Side-chain replacements in a minibinder against a SUKH-3 immunity protein

The target is a bacterial SUKH-3 immunity protein: MCYSFNDVIKERLLINGWYPNRSINIDKYLSALEDKGYYVHHNAMKFFHNLGGIKVEHEAYADPTDIDVSDFTPTKPADWLDPLWVEHYENIIENRLCPIGIGFSEHMTFFLSESGGFYGGYDDYFCLIGNDVESALQNLFFVHDFSQLEK

The starting binder, and the initial baseline, is: NEHVAHRLRHSRFQLKILRELAGPHVAADLQALGEYLAEIERKVAGGTVTDAEFDEFDRRYEAIKEAIRAA

Here is the predicted structure of the unmutated complex.
Amino acid sequence: MCYSFNDVIKERLLINGWYPNRSINIDKYLSALEDKGYYVHHNAMKFFHNLGGIKVEHEAYADPTDIDVSDFTPTKPADWLDPLWVEHYENIIENRLCPIGIGFSEHMTFFLSESGGFYGGYDDYFCLIGNDVESALQNLFFVHDFSQLEK
Amino acid sequence: NEHVAHRLRHSRFQLKILRELAGPHVAADLQALGEYLAEIERKVAGGTVTDAEFDEFDRRYEAIKEAIRAA
Repeated sequence: MCYSFNDVIKERLLINGWYPNRSINIDKYLSALEDKGYYVHHNAMKFFHNLGGIKVEHEAYADPTDIDVSDFTPTKPADWLDPLWVEHYENIIENRLCPIGIGFSEHMTFFLSESGGFYGGYDDYFCLIGNDVESALQNLFFVHDFSQLEK
Repeated sequence: NEHVAHRLRHSRFQLKILRELAGPHVAADLQALGEYLAEIERKVAGGTVTDAEFDEFDRRYEAIKEAIRAA
């Protein structure tokens, strides 16, 4: 099932090589993630087929004159993440997480939960970016209203 | 300085995670790691810390992590 992006999000994705019915081969993502012990749940597979590998330039959170890049490629964060840190984040939300990308100058790892929530983690900072992919991209690209979840 | 502050925050988080997830079989090593972090904090305050101390903290962190996984 396709995502229901609004026109502003679609426009931003289209100029970065995305198209509505995009469905790429994700075998390399699955191999990288499963080799590191991640559960690539159904919502993560949907995300990778449609958005995997897409890089989006957008205004930086702290300074709108700066440009940030959200990169929806999971292989680098899958390789460098400490599984204990991911377990800590999973305990906070009581749900399984799959890394799905990086942003904020490669400081923040993006995650998608099995239930479909979109999160960001950076050391002891852990936040909800959106309750679904559509709202998360609105937040990442434009609104920047993140809810910290640290315990 | 910004680099040192970041490394210290990172090390504190590593220790927090180990305390959360460790069992009794690493308790002595974990206590020693906490004492080593306190020494790093004193060196930060005194302006004498180097990356070498943080690198040694990381090595001890990894060793404890492996001991947790081996159990």

All structures and binding changes here are computed, reflecting how a model rates each variant's interface, and none is measured.

The binder's F13 rests against the target's W85, H88, D123 and D124, and its L21 against the target's L84 and E87. Does the F13N/L21V variant lose predicted affinity? Yes, a great deal. The model cannot place this variant reliably, so there are no new contacts to inspect. Both replacements remove hydrophobic surface from helix 1, a plausible cause, though this step cannot divide the blame between them.

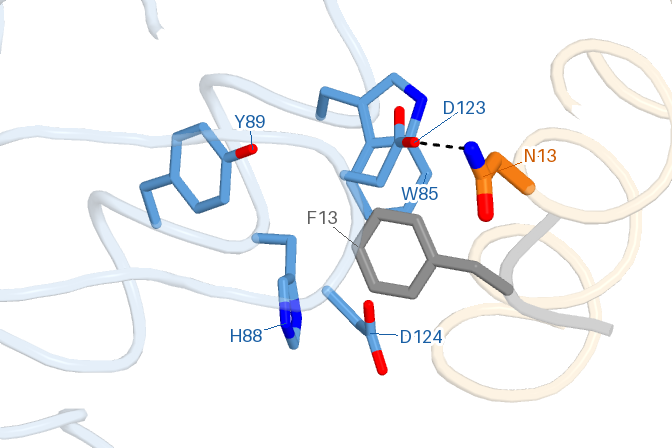
F13N is shown with the target's W85, H88, Y89, D123 and D124, with the old side chain gray, the new one orange and target residues blue. Dashes in these pictures mark polar contacts in a single prediction; a bond that most other predictions lack is treated as absent in the text.

In helix 3, the binder's R69 lies against the target's P83. Would the binder be expected to bind better or worse after R69K? Neither, it should be similar, and the baseline stays. The lysine keeps the positive charge but finds no lasting partner on the target, which suggests that the contact with the proline is worth little here.

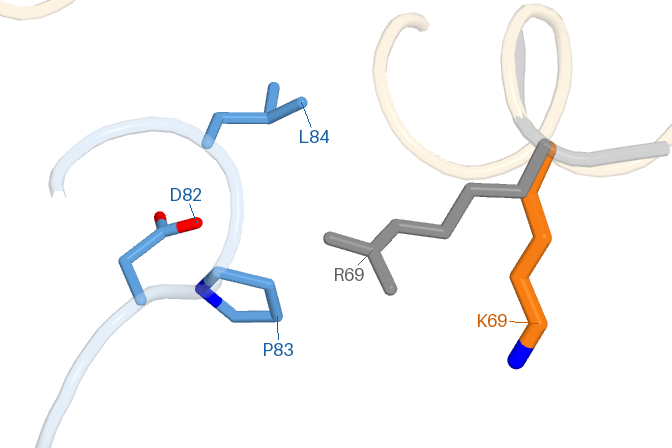
R69K is shown beside the target's D82, P83 and L84.

The binder's I17 nestles among the target's L84, W85 and H88, while its K65 forms a salt bridge with the target's D82 and touches L84. Is predicted binding enhanced by I17R/K65R? No, it is greatly diminished, and no dependable arrangement of the complex emerges. K65R preserves the charge, whereas I17R puts a long, charged side chain into a largely hydrophobic site. That makes I17R the likelier culprit, although it is not tested alone.

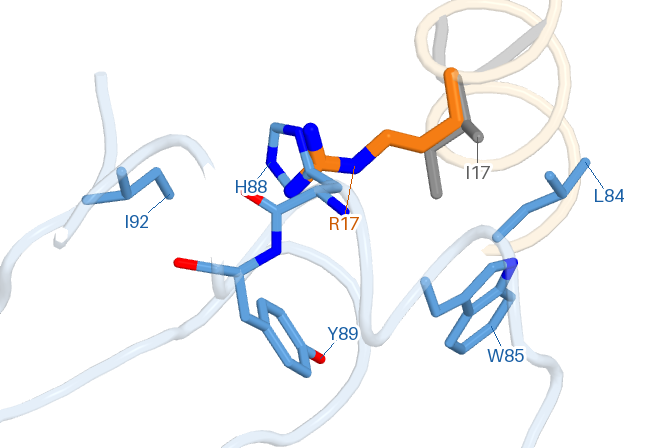
I17R, laid onto the baseline's pose, is shown with the target's L84, W85, H88, Y89 and I92.

F13G removes the binder's ring that spans the target's W85, H88, D123 and D124. After this replacement, does predicted binding go down? No, it stays about level, and the baseline keeps F13. The glycine only grazes the target's W85, the binder's H10 and Y61 lose their contacts with that tryptophan, and its H6 leaves the target's Y122. The contacts do not explain why this costs so little. The result does suggest that losing the ring is not enough to account for F13N/L21V, leaving the asparagine, L21V or their combination under suspicion.

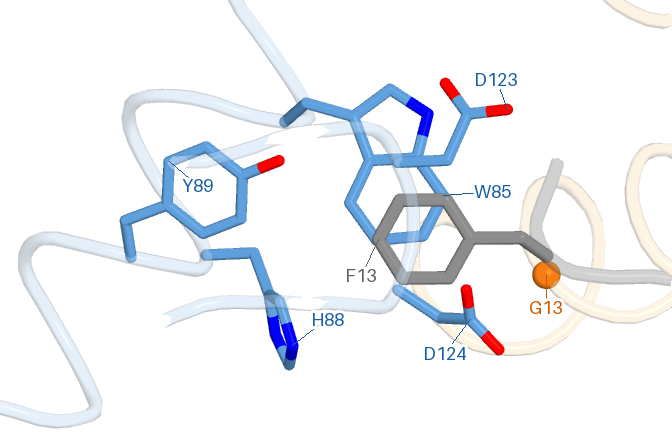
F13G is shown with the target's W85, H88, Y89, D123 and D124.

K65S puts a small, neutral side chain in place of the binder's lysine that pairs with the target's D82 and leans on L84. Does it bring about stronger predicted binding than the baseline's? Yes, stronger binding is expected, and this variant becomes the baseline. The serine hydrogen bonds to the target's D82. Elsewhere, the binder's Q14 now meets the target's W85, its I68 meets the target's L84, and its E20 hydrogen bonds to the target's N91. A shorter side chain may let both helices settle more snugly, outweighing the lost salt bridge.

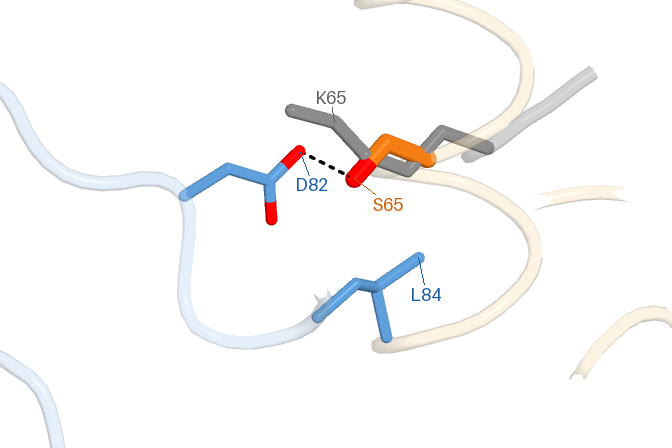
K65S is shown beside the target's D82 and L84.

In this baseline, the binder's R69 forms a salt bridge with the target's D82 and touches P83 and L84, while the binder's L15 has no consistent contact with the target. Does the L15H/R69K variant lose predicted affinity? No, it gains a great deal, and both replacements are carried forward. K69 keeps the salt bridge and the contact with the target's L84, and H15 stays out of the interface. The binder's F13 now reaches the target's Y89, and its E62 is no longer near the like-charged target D82, though its E20 loses the bond to the target's N91. Reduced repulsion may help, but the contacts hardly explain so large a gain. R69K alone makes little difference in the starting design, a different background, so neither replacement can take sole credit.

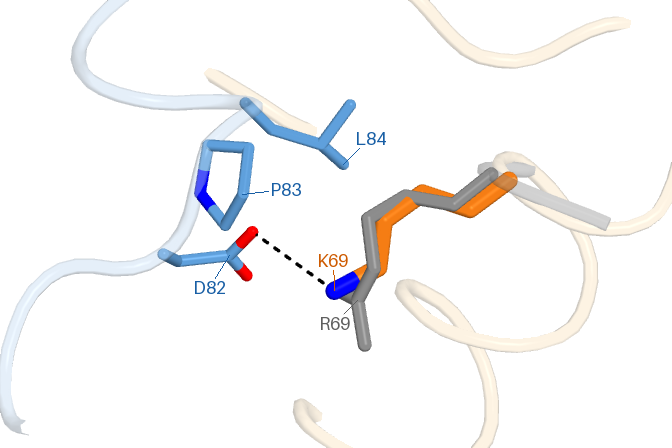
R69K is shown with the target's D82, P83 and L84.

The binder's I17 still sits against the target's L84, W85 and H88, and its H25 lies in a loop without a regular target partner. Would the binder be expected to bind better or worse after I17V/H25D? Better, and the pair joins the baseline. V17 touches the same target residues, D25 makes no persistent contact, and the binder's E20 regains its hydrogen bond to the target's N91. Valine, branched like isoleucine but a carbon smaller, may fit more comfortably, although an effect of D25 on the loop cannot be excluded.

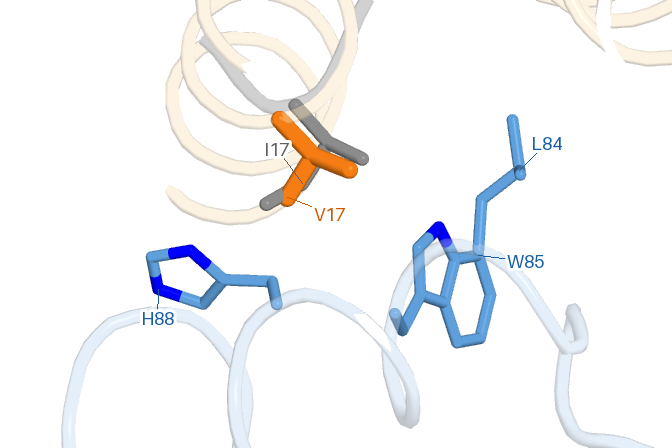
I17V is shown among the target's L84, W85 and H88.

The binder's S65 hydrogen bonds to the target's D82. Is predicted binding enhanced by S65K, which restores the starting residue? No, it is sharply diminished, and serine stays. The lysine forms its salt bridge with the target's D82 again and touches L84. However, the binder's K69 loses its own bridge to that aspartate, and its E62 comes close to the like charge again. The binder's I68 and E20 also let go of the target's L84 and N91, respectively. One attractive charge pair apparently costs more in its surroundings than it earns.

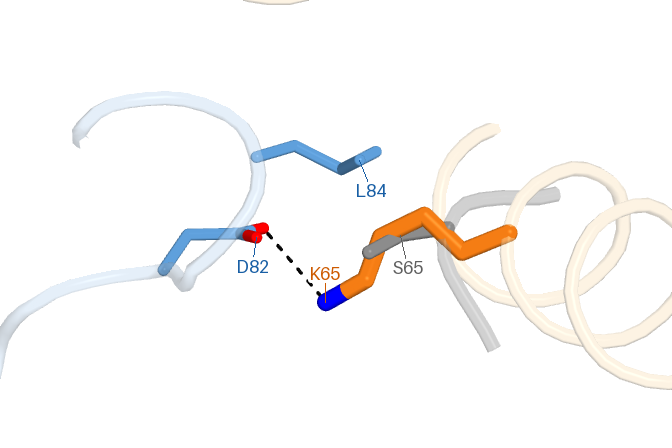
S65K is shown beside the target's D82 and L84.

The binder's L18 only brushes the target's L84, whereas its Y61 lies against the target's D82 and hydrogen bonds to both D82 and W85. After L18F/Y61I, does predicted binding go down? Yes, steeply, and the model finds no convincing placement for the binder. Isoleucine cannot supply the tyrosine's hydrogen bonds, and phenylalanine may crowd position 18, so either could be responsible.

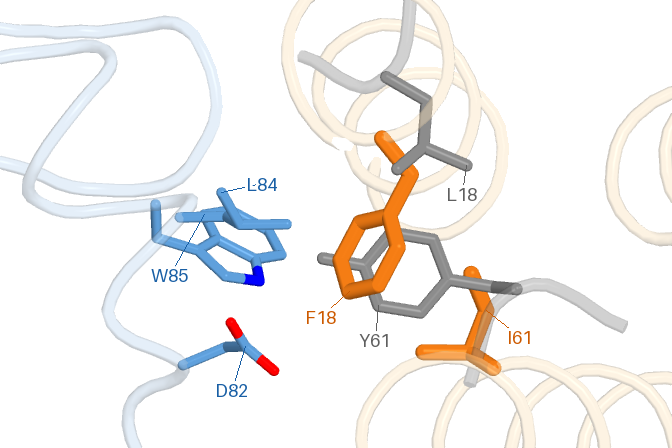
Y61I and L18F are shown with the target's D82, L84 and W85.

K16Q/Y61P replaces the binder's lysine that pairs with the target's E150, along with the tyrosine bonded to the target's D82 and W85. Does it bring about stronger predicted binding than the baseline's? No, modelled binding weakens greatly, and the binder's position becomes uncertain. Proline lacks the hydroxyl and tends to disrupt a helix, which probably matters, but glutamine's lack of charge may contribute too.

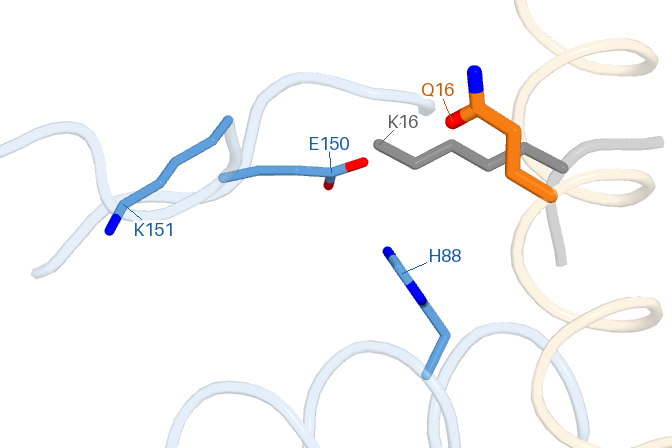
K16Q, laid onto the baseline's pose, is shown with the target's H88, E150 and K151.

The binder's R9 lies along the target's D124 in a salt bridge, and its Q14 touches the target's W85. Does the R9K/Q14M variant lose predicted affinity? No, it is roughly preserved, and the baseline is unchanged. K9 keeps the salt bridge and M14 still meets the tryptophan, so each new side chain seems able to do its predecessor's job.

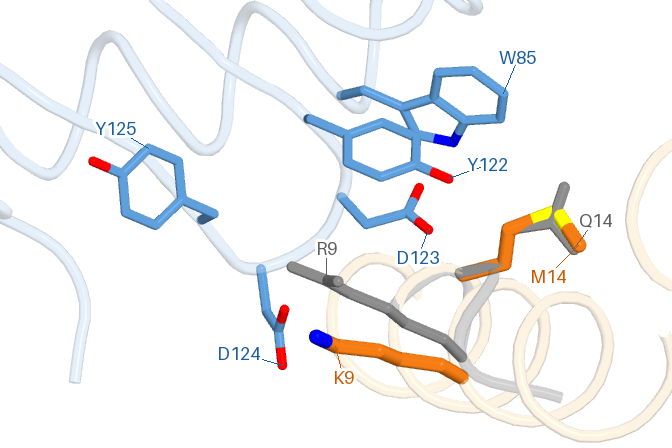
R9K and Q14M are shown with the target's W85, Y122, D123, D124 and Y125.

The binder's V17 fits against the target's L84, W85 and H88, and its Y61 bonds to the target's D82 and W85. Would the binder be expected to bind better or worse after V17N/Y61W? Much worse, apparently, with no trustworthy structure of the complex. Asparagine brings a polar amide to a hydrophobic site, and tryptophan is bulkier than tyrosine and has no hydroxyl. Either could spoil the fit.

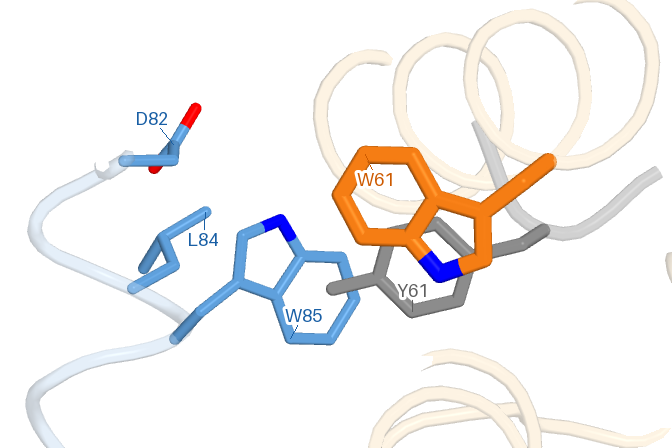
Y61W is shown with the target's D82, L84 and W85.

Early in helix 1, the binder's H6 hydrogen bonds to the target's Y122, and its R9 pairs with the target's D124. Is predicted binding enhanced by H6L/R9Y? No, it is diminished. L6 scarcely reaches the target's Y122, while Y9 rests on the target's D123 and D124 and hydrogen bonds to the backbone of Y125. The binder's K16 picks up a salt bridge to the target's D124, and its Q14 leaves the target's W85. The new contacts seem not to repay the lost ones.

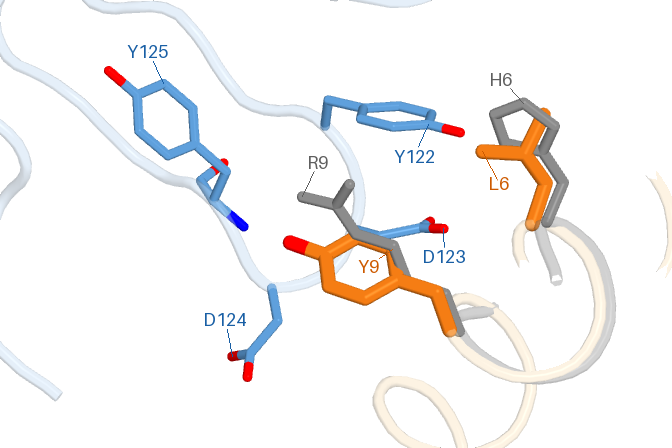
R9Y and H6L are shown with the target's Y122, D123, D124 and Y125.

V17L changes only the binder's valine that meets the target's L84, W85 and H88. After this replacement, does predicted binding go down? Yes, a long way, and the model no longer settles on how the proteins meet. Leucine is hydrophobic and the same size as the tolerated isoleucine, so shape is the likely issue. Valine and isoleucine branch at the beta carbon, next to the backbone, whereas leucine branches farther out, where it may collide with the target.

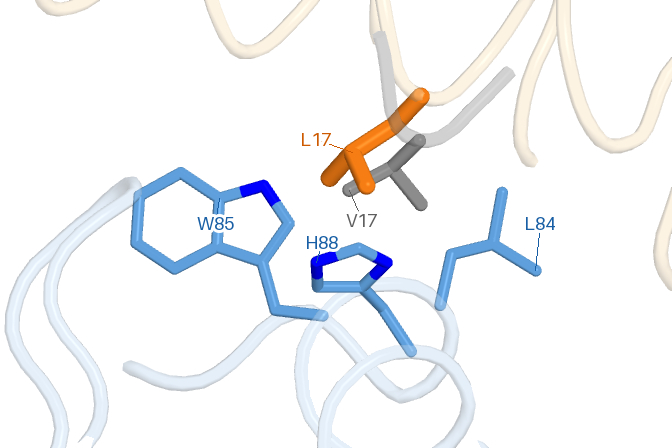
V17L is shown among the target's L84, W85 and H88.

The binder's H10 touches the target's W85 and D123 and hydrogen bonds to the latter, while its E35, in helix 2, has no stable target contact. Does H10R/E35D bring about stronger predicted binding than the baseline's? No, it is expected to be far weaker. R10 still touches the tryptophan and forms a salt bridge with the target's D123, but the binder's F13 loses the target's Y89, and its E62 again approaches the target's D82. The longer arginine may shift the binder's seating, though E35D could also unsettle its helix.

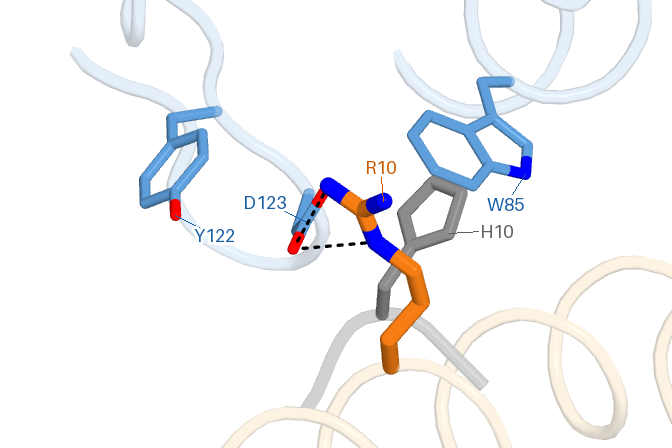
H10R is shown with the target's W85, Y122 and D123.

The binder's R9 forms a salt bridge with the target's D124, and its S65 hydrogen bonds to the target's D82. Does the R9M/S65L variant lose predicted affinity? Yes, heavily, and the modelled complex is too uncertain to show contacts. Each replacement offers an aspartate a hydrophobic neighbour in place of a polar partner, a likely penalty, and leucine may also be too bulky at position 65.

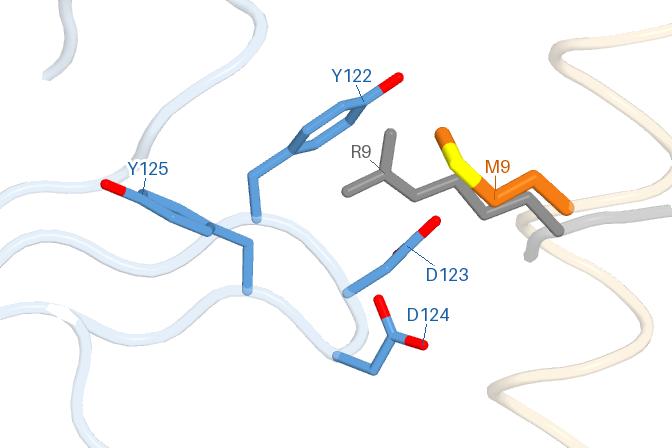
R9M is shown with the target's Y122, D123, D124 and Y125.

The best design of the series carries L15H/I17V/H25D/K65S/R69K. Its interface is modelled with confidence, and it is predicted to bind far better than the start.

Its sequence is: NEHVAHRLRHSRFQHKVLRELAGPDVAADLQALGEYLAEIERKVAGGTVTDAEFDEFDRRYEAISEAIKAA

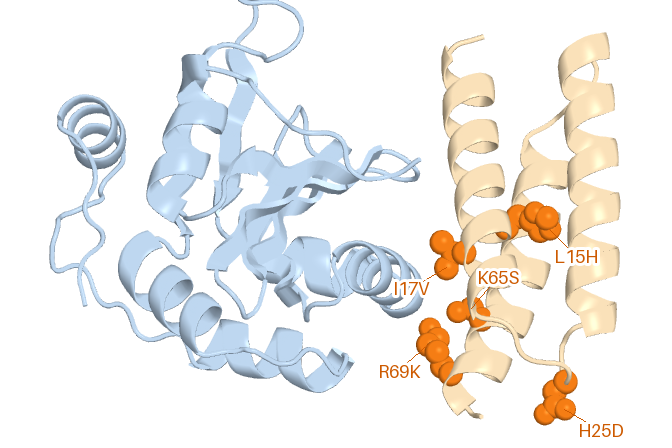
The whole final complex is shown with the target pale blue, the binder pale orange and the side chains that differ from the start as orange spheres.

The predictions favor a binder whose helices 1 and 3 fit closely around the target's L84, W85 and H88. Binder position 17 appears to need a compact, beta-branched hydrophobic residue, valine in the best design. The binder's F13, Q14, L21 and I68 extend this packing, although the ring at 13 is dispensable in the starting design and methionine seems acceptable at 14.

Around that patch, the predictions favor polar partners for the target's acidic residues. The target's D82 is met by the binder's Y61, a small S65 and a positive K69; every variant lacking the tyrosine fares far worse, though each also carries another replacement. The target's D123 is met by histidine at binder position 10, its D124 by arginine or lysine at 9, and its E150 by lysine at 16. The binder's H6 and E20 add hydrogen bonds at either end of the contact along helix 1.

The clearest things to avoid in the binder are leucine at 17 and lysine at 65. Paired replacements also argue, less directly, against polar residues at 17, arginine at 10 and losing the positive charge at 9. Keeping the binder's E62 clear of the target's D82 looks helpful, and the predictions favor a close overall fit above any single added salt bridge.